The target is a universal stress protein from Bradyrhizobium.

Target sequence: MELSIIQDYAIQARVAAVIGATVFDRVFSGVRFAETDGPLLYVYARDEQSSAEIEDDFSLLIADIASRILQRDVELVVVLPKVLQ

Starting minibinder sequence: SSEEMKEFIRAIERAVRRVLERAGGSDPDFKERLKSKLDELRAEESDDIQIEIIREILELIKEYLSQ

Modelled complex:
Amino acid sequence: MELSIIQDYAIQARVAAVIGATVFDRVFSGVRFAETDGPLLYVYARDEQSSAEIEDDFSLLIADIASRILQRDVELVVVLPKVLQ
Amino acid sequence: SSEEMKEFIRAIERAVRRVLERAGGSDPDFKERLKSKLDELRAEESDDIQIEIIREILELIKEYLSQ
Repeated sequence: MELSIIQDYAIQARVAAVIGATVFDRVFSGVRFAETDGPLLYVYARDEQSSAEIEDDFSLLIADIASRILQRDVELVVVLPKVLQ
Repeated sequence: SSEEMKEFIRAIERAVRRVLERAGGSDPDFKERLKSKLDELRAEESDDIQIEIIREILELIKEYLSQ
């Protein structure tokens, strides 16, 4: 299931509100909260370093925020570098 | 490119590590299957076959988390 632009930006806005704009702009610049597949949420980060940092430091926060906004259970956030786009 | 595929594989490895941590001491058959698929991925050199193994890994994880 692809996320709508509204859903993607809502998750971005809520993450930014929790972690602060400075950290968000540094780490999540260029991010796309892209699609779900059952309990999985696919997130595309601008590069490999960002993908590792997002998954290492923010994956549990993202899963919680995304579950609330999407009103479905997100169990795992798979963060991929944009090389797949 | 081979470098782009290596980046993708490392991202899949991070996801696998998190799932293995979540499984903990539970579900040893699942953990063994997942580790075996990861070993297959690391040994494979063909991009097309690597992509197929990645798909299998993600399906295994999806099935596990959906129980």

All structures and changes in binding described here come from computation, not experiment.

## Glu7Gln

What does Glu7Gln do in the binder's first helix? It is expected to enhance affinity, and this candidate becomes the parent sequence. Glu7 sits against the target's Glu48, another negative charge. Neutral glutamine keeps that contact, probably without the repulsion, and also reaches the target's Val83.

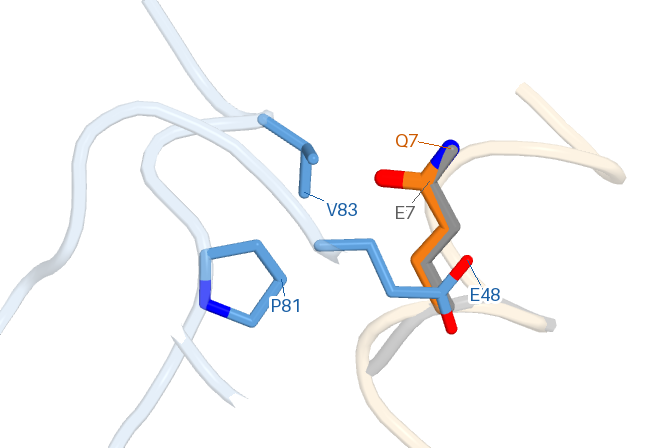
Glu7Gln, with the old side chain in gray, the new one in orange, and target residues Glu48, Pro81 and Val83 in blue. These views use one predicted model apiece and draw its polar contacts as dashes; a bond that most other predictions lack is treated as absent in the text.

## Asp29Glu

Does Asp29Glu, in the second helix, make a difference? The ranking hardly moves, so the parent sequence stays. Neither acid has a steady contact with the target, and a new one between binder Ala15 and target Val78 brings no evident benefit.

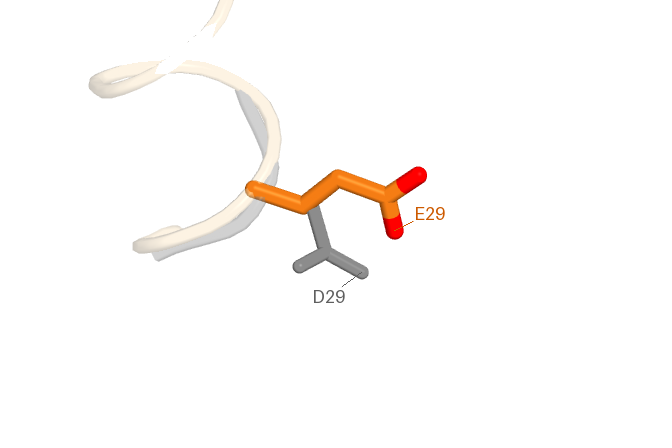
Asp29Glu, with no target residue near enough to draw.

## Arg22His

How does Arg22His fare in the first helix? It ranks lower and is dropped. Arginine lies against the target's Glu75, forming a salt bridge with its side chain and a hydrogen bond to its backbone. Histidine, shorter and mostly uncharged, holds none of these, which likely explains the decline.

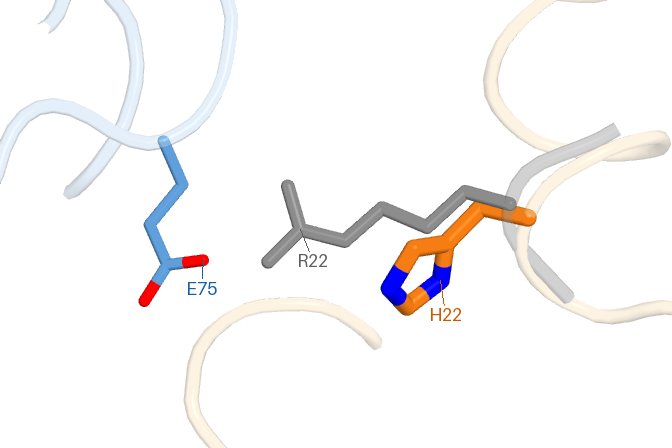
Arg22His beside target Glu75.

## Arg14His

What happens with Arg14His, midway along the first helix? The candidate is predicted to bind far worse and is discarded. On the target, arginine hydrogen-bonds to Ser51, touches Ala52 and forms a salt bridge with Glu55. Histidine hydrogen-bonds to Glu55 and Asp56 instead, apparently a poor substitute for arginine's reach and charge. The binder's Arg18 also loses its salt bridge to Glu55.

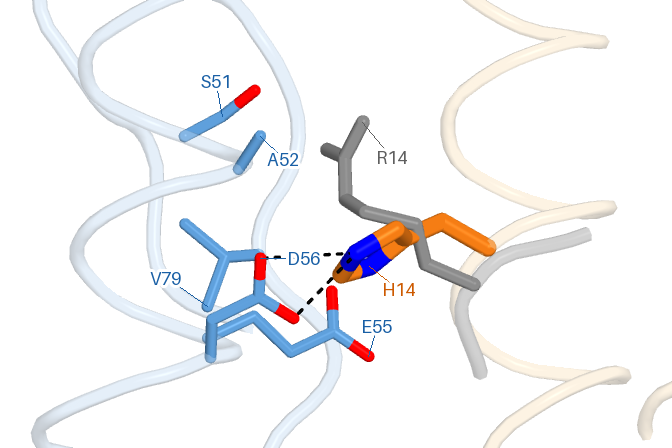
Arg14His among target Ser51, Ala52, Glu55, Asp56 and Val79.

## Ile49Lys

Does adding a charge to the third helix with Ile49Lys matter? Predicted affinity is about the same, and the mutation is left out. Neither side chain engages the target steadily.

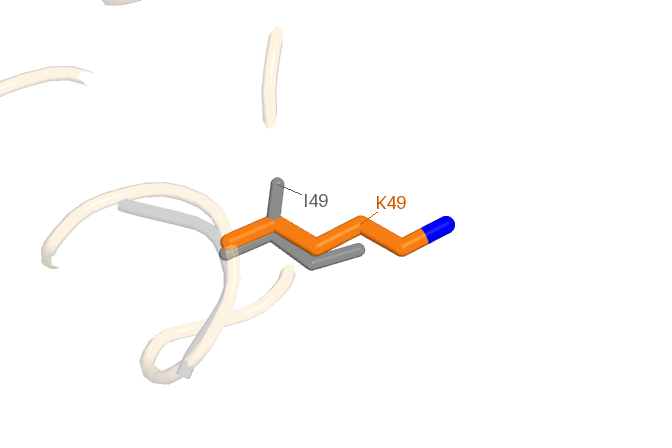
Ile49Lys, with no target residue within drawing distance.

## Leu65Phe

What comes of Leu65Phe, near the end of the third helix? It ranks about level with the parent sequence, which is retained. Leucine nestles against the target's Pro39, Glu75 and Leu76, and phenylalanine keeps all but Leu76. Binder Ile61 now meets that leucine and binder Lys62 reaches target Leu40, perhaps offsetting losses that include the salt bridge from binder Arg14.

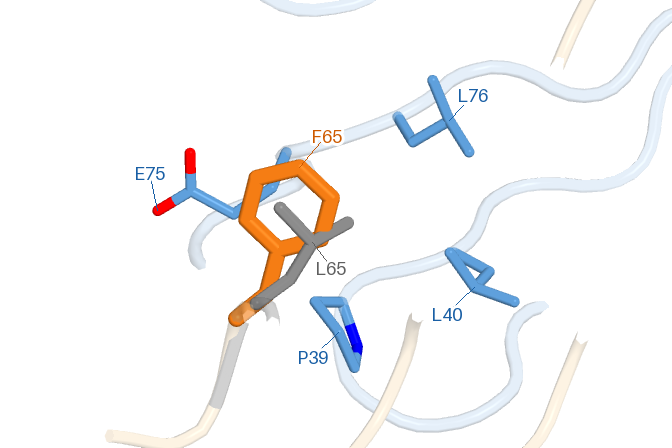
Leu65Phe with target Pro39, Leu40, Glu75 and Leu76.

## Lys62Ala

How does the third helix respond to Lys62Ala? The mutation is expected to reduce affinity and is not kept. Lysine rests against the target's Asp37 and Pro39 and pairs with the aspartate's charge, whereas alanine touches only the target's Leu40. Losing the salt bridge is the likely cost, even though binder Glu3 and Glu59 no longer sit close to target acids.

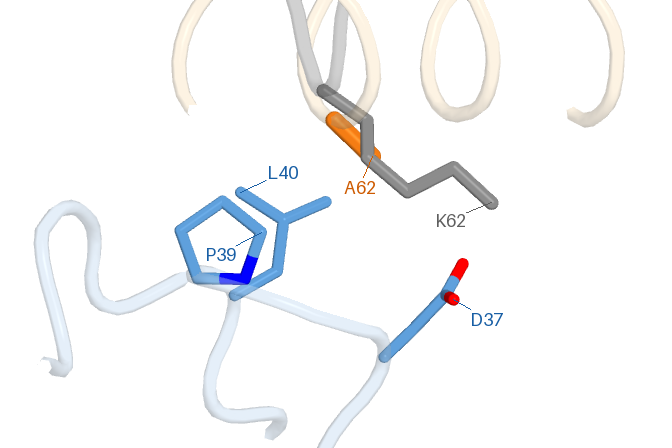
Lys62Ala near target Asp37, Pro39 and Leu40.

## Ile51Met

Where does Ile51Met, also in the third helix, place the design? It ranks higher and joins the parent sequence. Isoleucine has no steady target contact, and methionine only grazes the target's Leu84. Binder Glu3 also ceases to sit near target Glu48, which may ease repulsion, but these small shifts do not clearly explain the gain.

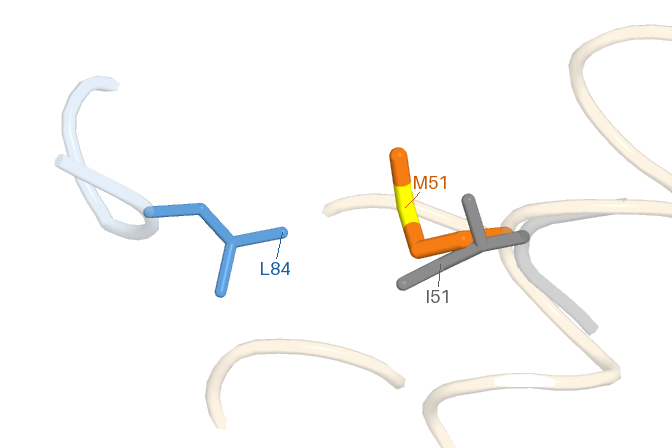
Ile51Met beside target Leu84.

## Ser26Gly

Does the loop mutation Ser26Gly change anything? Predicted binding is essentially unchanged, so serine stays. This binder position makes no lasting contact with the target in either form.

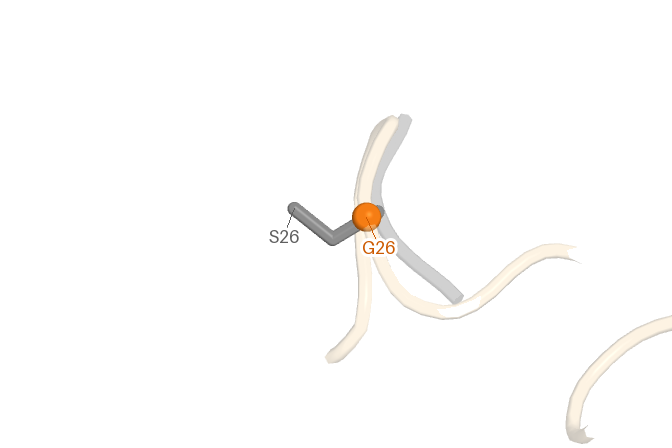
Ser26Gly, with no target residue close enough to show.

## Arg18Lys

What follows from Arg18Lys, which exchanges one positive side chain for another in the first helix? The candidate ranks about the same and is not adopted. Arginine forms a salt bridge with the target's Glu55 and hydrogen-bonds to its backbone and to the target's Ser59. Lysine merely leans on Glu55, suggesting that those bonds are dispensable, at least while the charge remains.

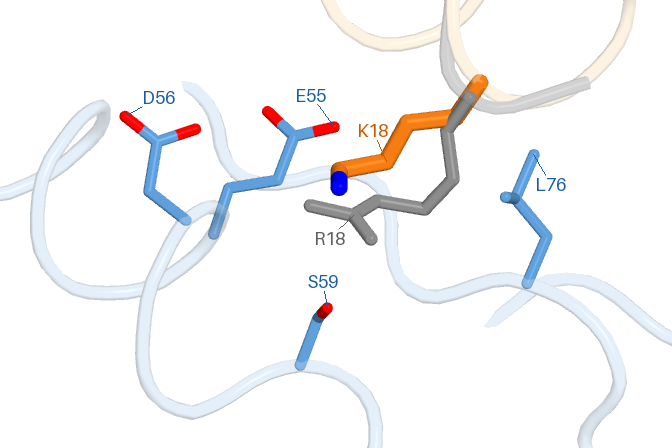
Arg18Lys with target Glu55, Asp56, Ser59 and Leu76.

## Arg14Tyr

How does Arg14Tyr compare with the parent sequence? It ranks far lower and is set aside. Where arginine engages the target's Ser51, Ala52 and Glu55, tyrosine offers a rigid, uncharged ring that plausibly suits the site poorly. The binder cannot be placed reliably on the target, so its new contacts are unknown.

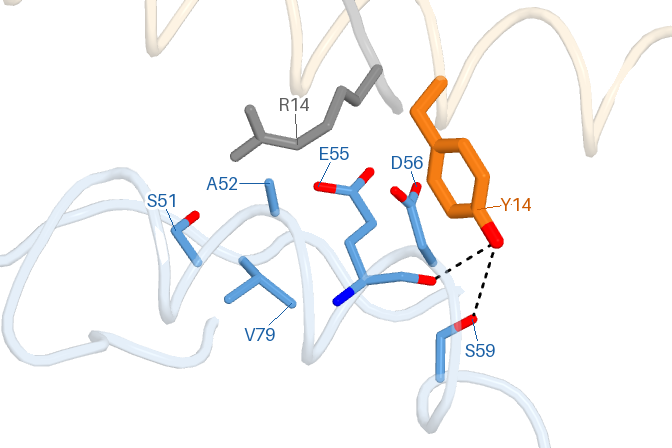
Arg14Tyr with target residues including Ser51, Ala52, Glu55 and Asp56.

## Arg14Ile

What is the effect of Arg14Ile? It is expected to reduce affinity sharply, and arginine remains. The modelled complex is too uncertain to interpret, but a short, branched hydrocarbon cannot supply arginine's hydrogen bond to target Ser51 or its salt bridge to target Glu55.

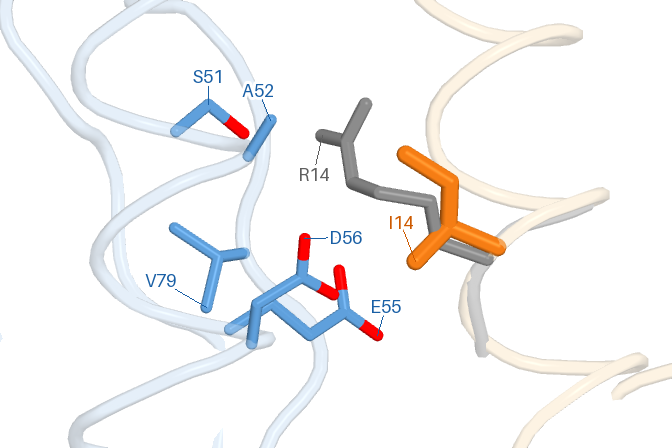
Arg14Ile among target Ser51, Ala52, Glu55, Asp56 and Val79.

## Gln7Glu

What if Gln7Glu restores the starting residue, now that the binder carries Met51? This candidate is predicted to bind worse, so glutamine is kept. The contact with target Val83 disappears and a negative charge returns beside target Glu48, supporting the idea that a neutral side chain suits this spot better.

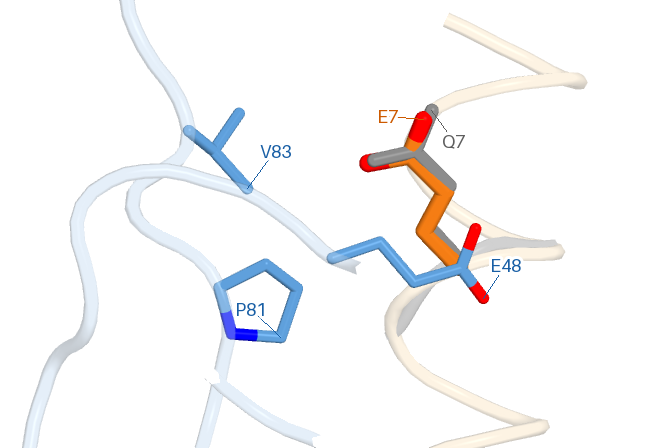
Gln7Glu near target Glu48, Pro81 and Val83.

## Leu65Lys

How does the design fare with Leu65Lys? It ranks far lower, and the mutation is dropped. No dependable arrangement of the complex emerges. Since phenylalanine is tolerated here, the patch formed by the target's Pro39, Glu75 and Leu76 probably favors a nonpolar partner, despite its glutamate.

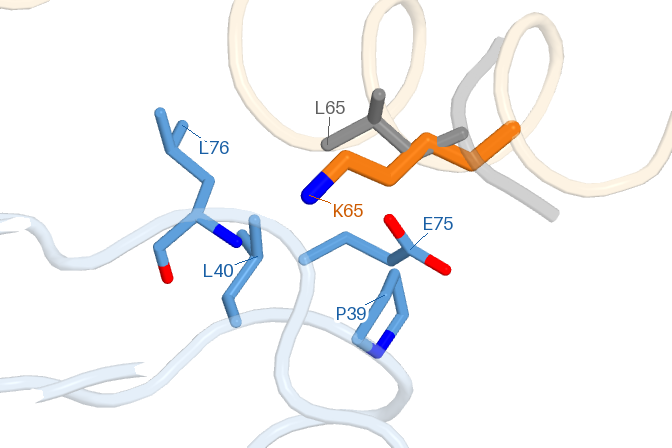
Leu65Lys laid onto the parent sequence's pose, with target Pro39, Leu40, Glu75 and Leu76.

## Met5Ser

What does Met5Ser do early in the first helix? Predicted affinity falls, so methionine stays. Methionine only brushes the target's Leu84, and serine has no steady target contact. However, binder Phe8 also loses touch with Leu84, and binder Glu3 comes near target Glu48 again, so methionine may help position its neighbors.

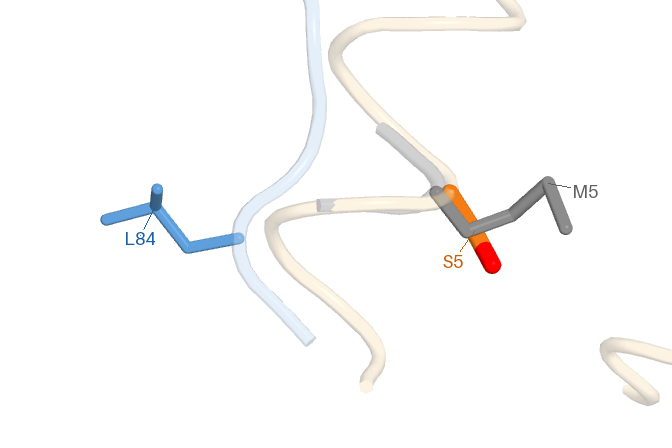
Met5Ser beside target Leu84.

## Phe8Trp

What happens when Phe8Trp enlarges a ring on the first helix? The candidate is predicted to bind better and becomes the parent sequence. Phenylalanine lies against the target's Leu80 and Leu84. Tryptophan keeps both, extends to the target's Tyr44 and Pro81, and hydrogen-bonds to the Pro81 backbone, while binder Leu58 gains contact with target Val78. The broader ring and its NH donor probably both contribute.

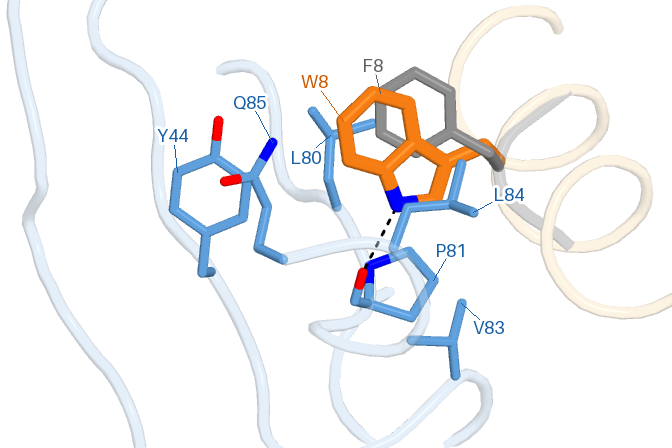
Phe8Trp with target residues including Tyr44, Leu80, Pro81 and Leu84.

## Arg14Met

Where does Arg14Met, with its long, flexible side chain, rank? It falls far below the parent sequence and is discarded. The binder's placement is too uncertain to show what replaces arginine's contacts with target Ser51, Ala52 and Glu55. Together with histidine, tyrosine and isoleucine, this suggests that the site needs arginine's combination of length, charge and hydrogen bonding.

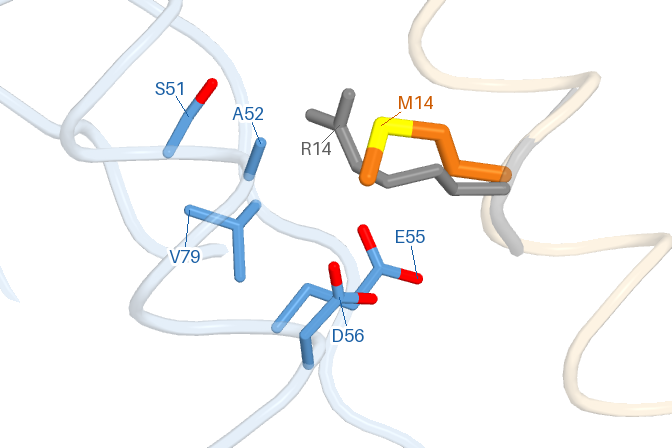
Arg14Met among target Ser51, Ala52, Glu55, Asp56 and Val79.

## The resulting design

Which design is best overall? The one carrying Glu7Gln + Phe8Trp + Ile51Met ranks far higher than the start, and its interface is predicted with confidence.

Final sequence: SSEEMKQWIRAIERAVRRVLERAGGSDPDFKERLKSKLDELRAEESDDIQMEIIREILELIKEYLSQ

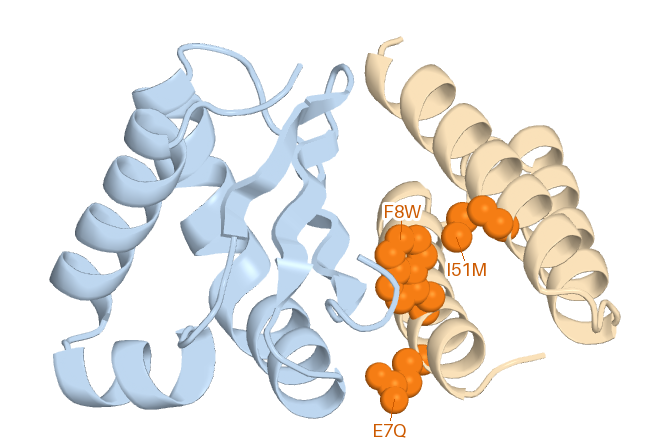
The whole final complex, with the target in pale blue, the binder in pale orange and the side chains of Glu7Gln + Phe8Trp + Ile51Met as orange spheres.

What does this target want from a binder? The predictions favor positive side chains facing its acids: above all Arg14 at target Glu55, along with Arg22 at target Glu75 and Lys62 at target Asp37. Binder position 18 accepts arginine or lysine. For the target's nonpolar patches, they favor tryptophan at binder position 8, against Tyr44, Leu80, Pro81 and Leu84, and leucine or phenylalanine at binder position 65, against Pro39. Methionine is preferred at binder positions 5 and 51, possibly for indirect reasons, and neutral glutamine at position 7.

They argue against replacing the binder's Arg14, giving up its salt bridges at positions 22 and 62, shrinking its Met5 to serine, putting lysine at position 65, or setting an acid beside the target's Glu48.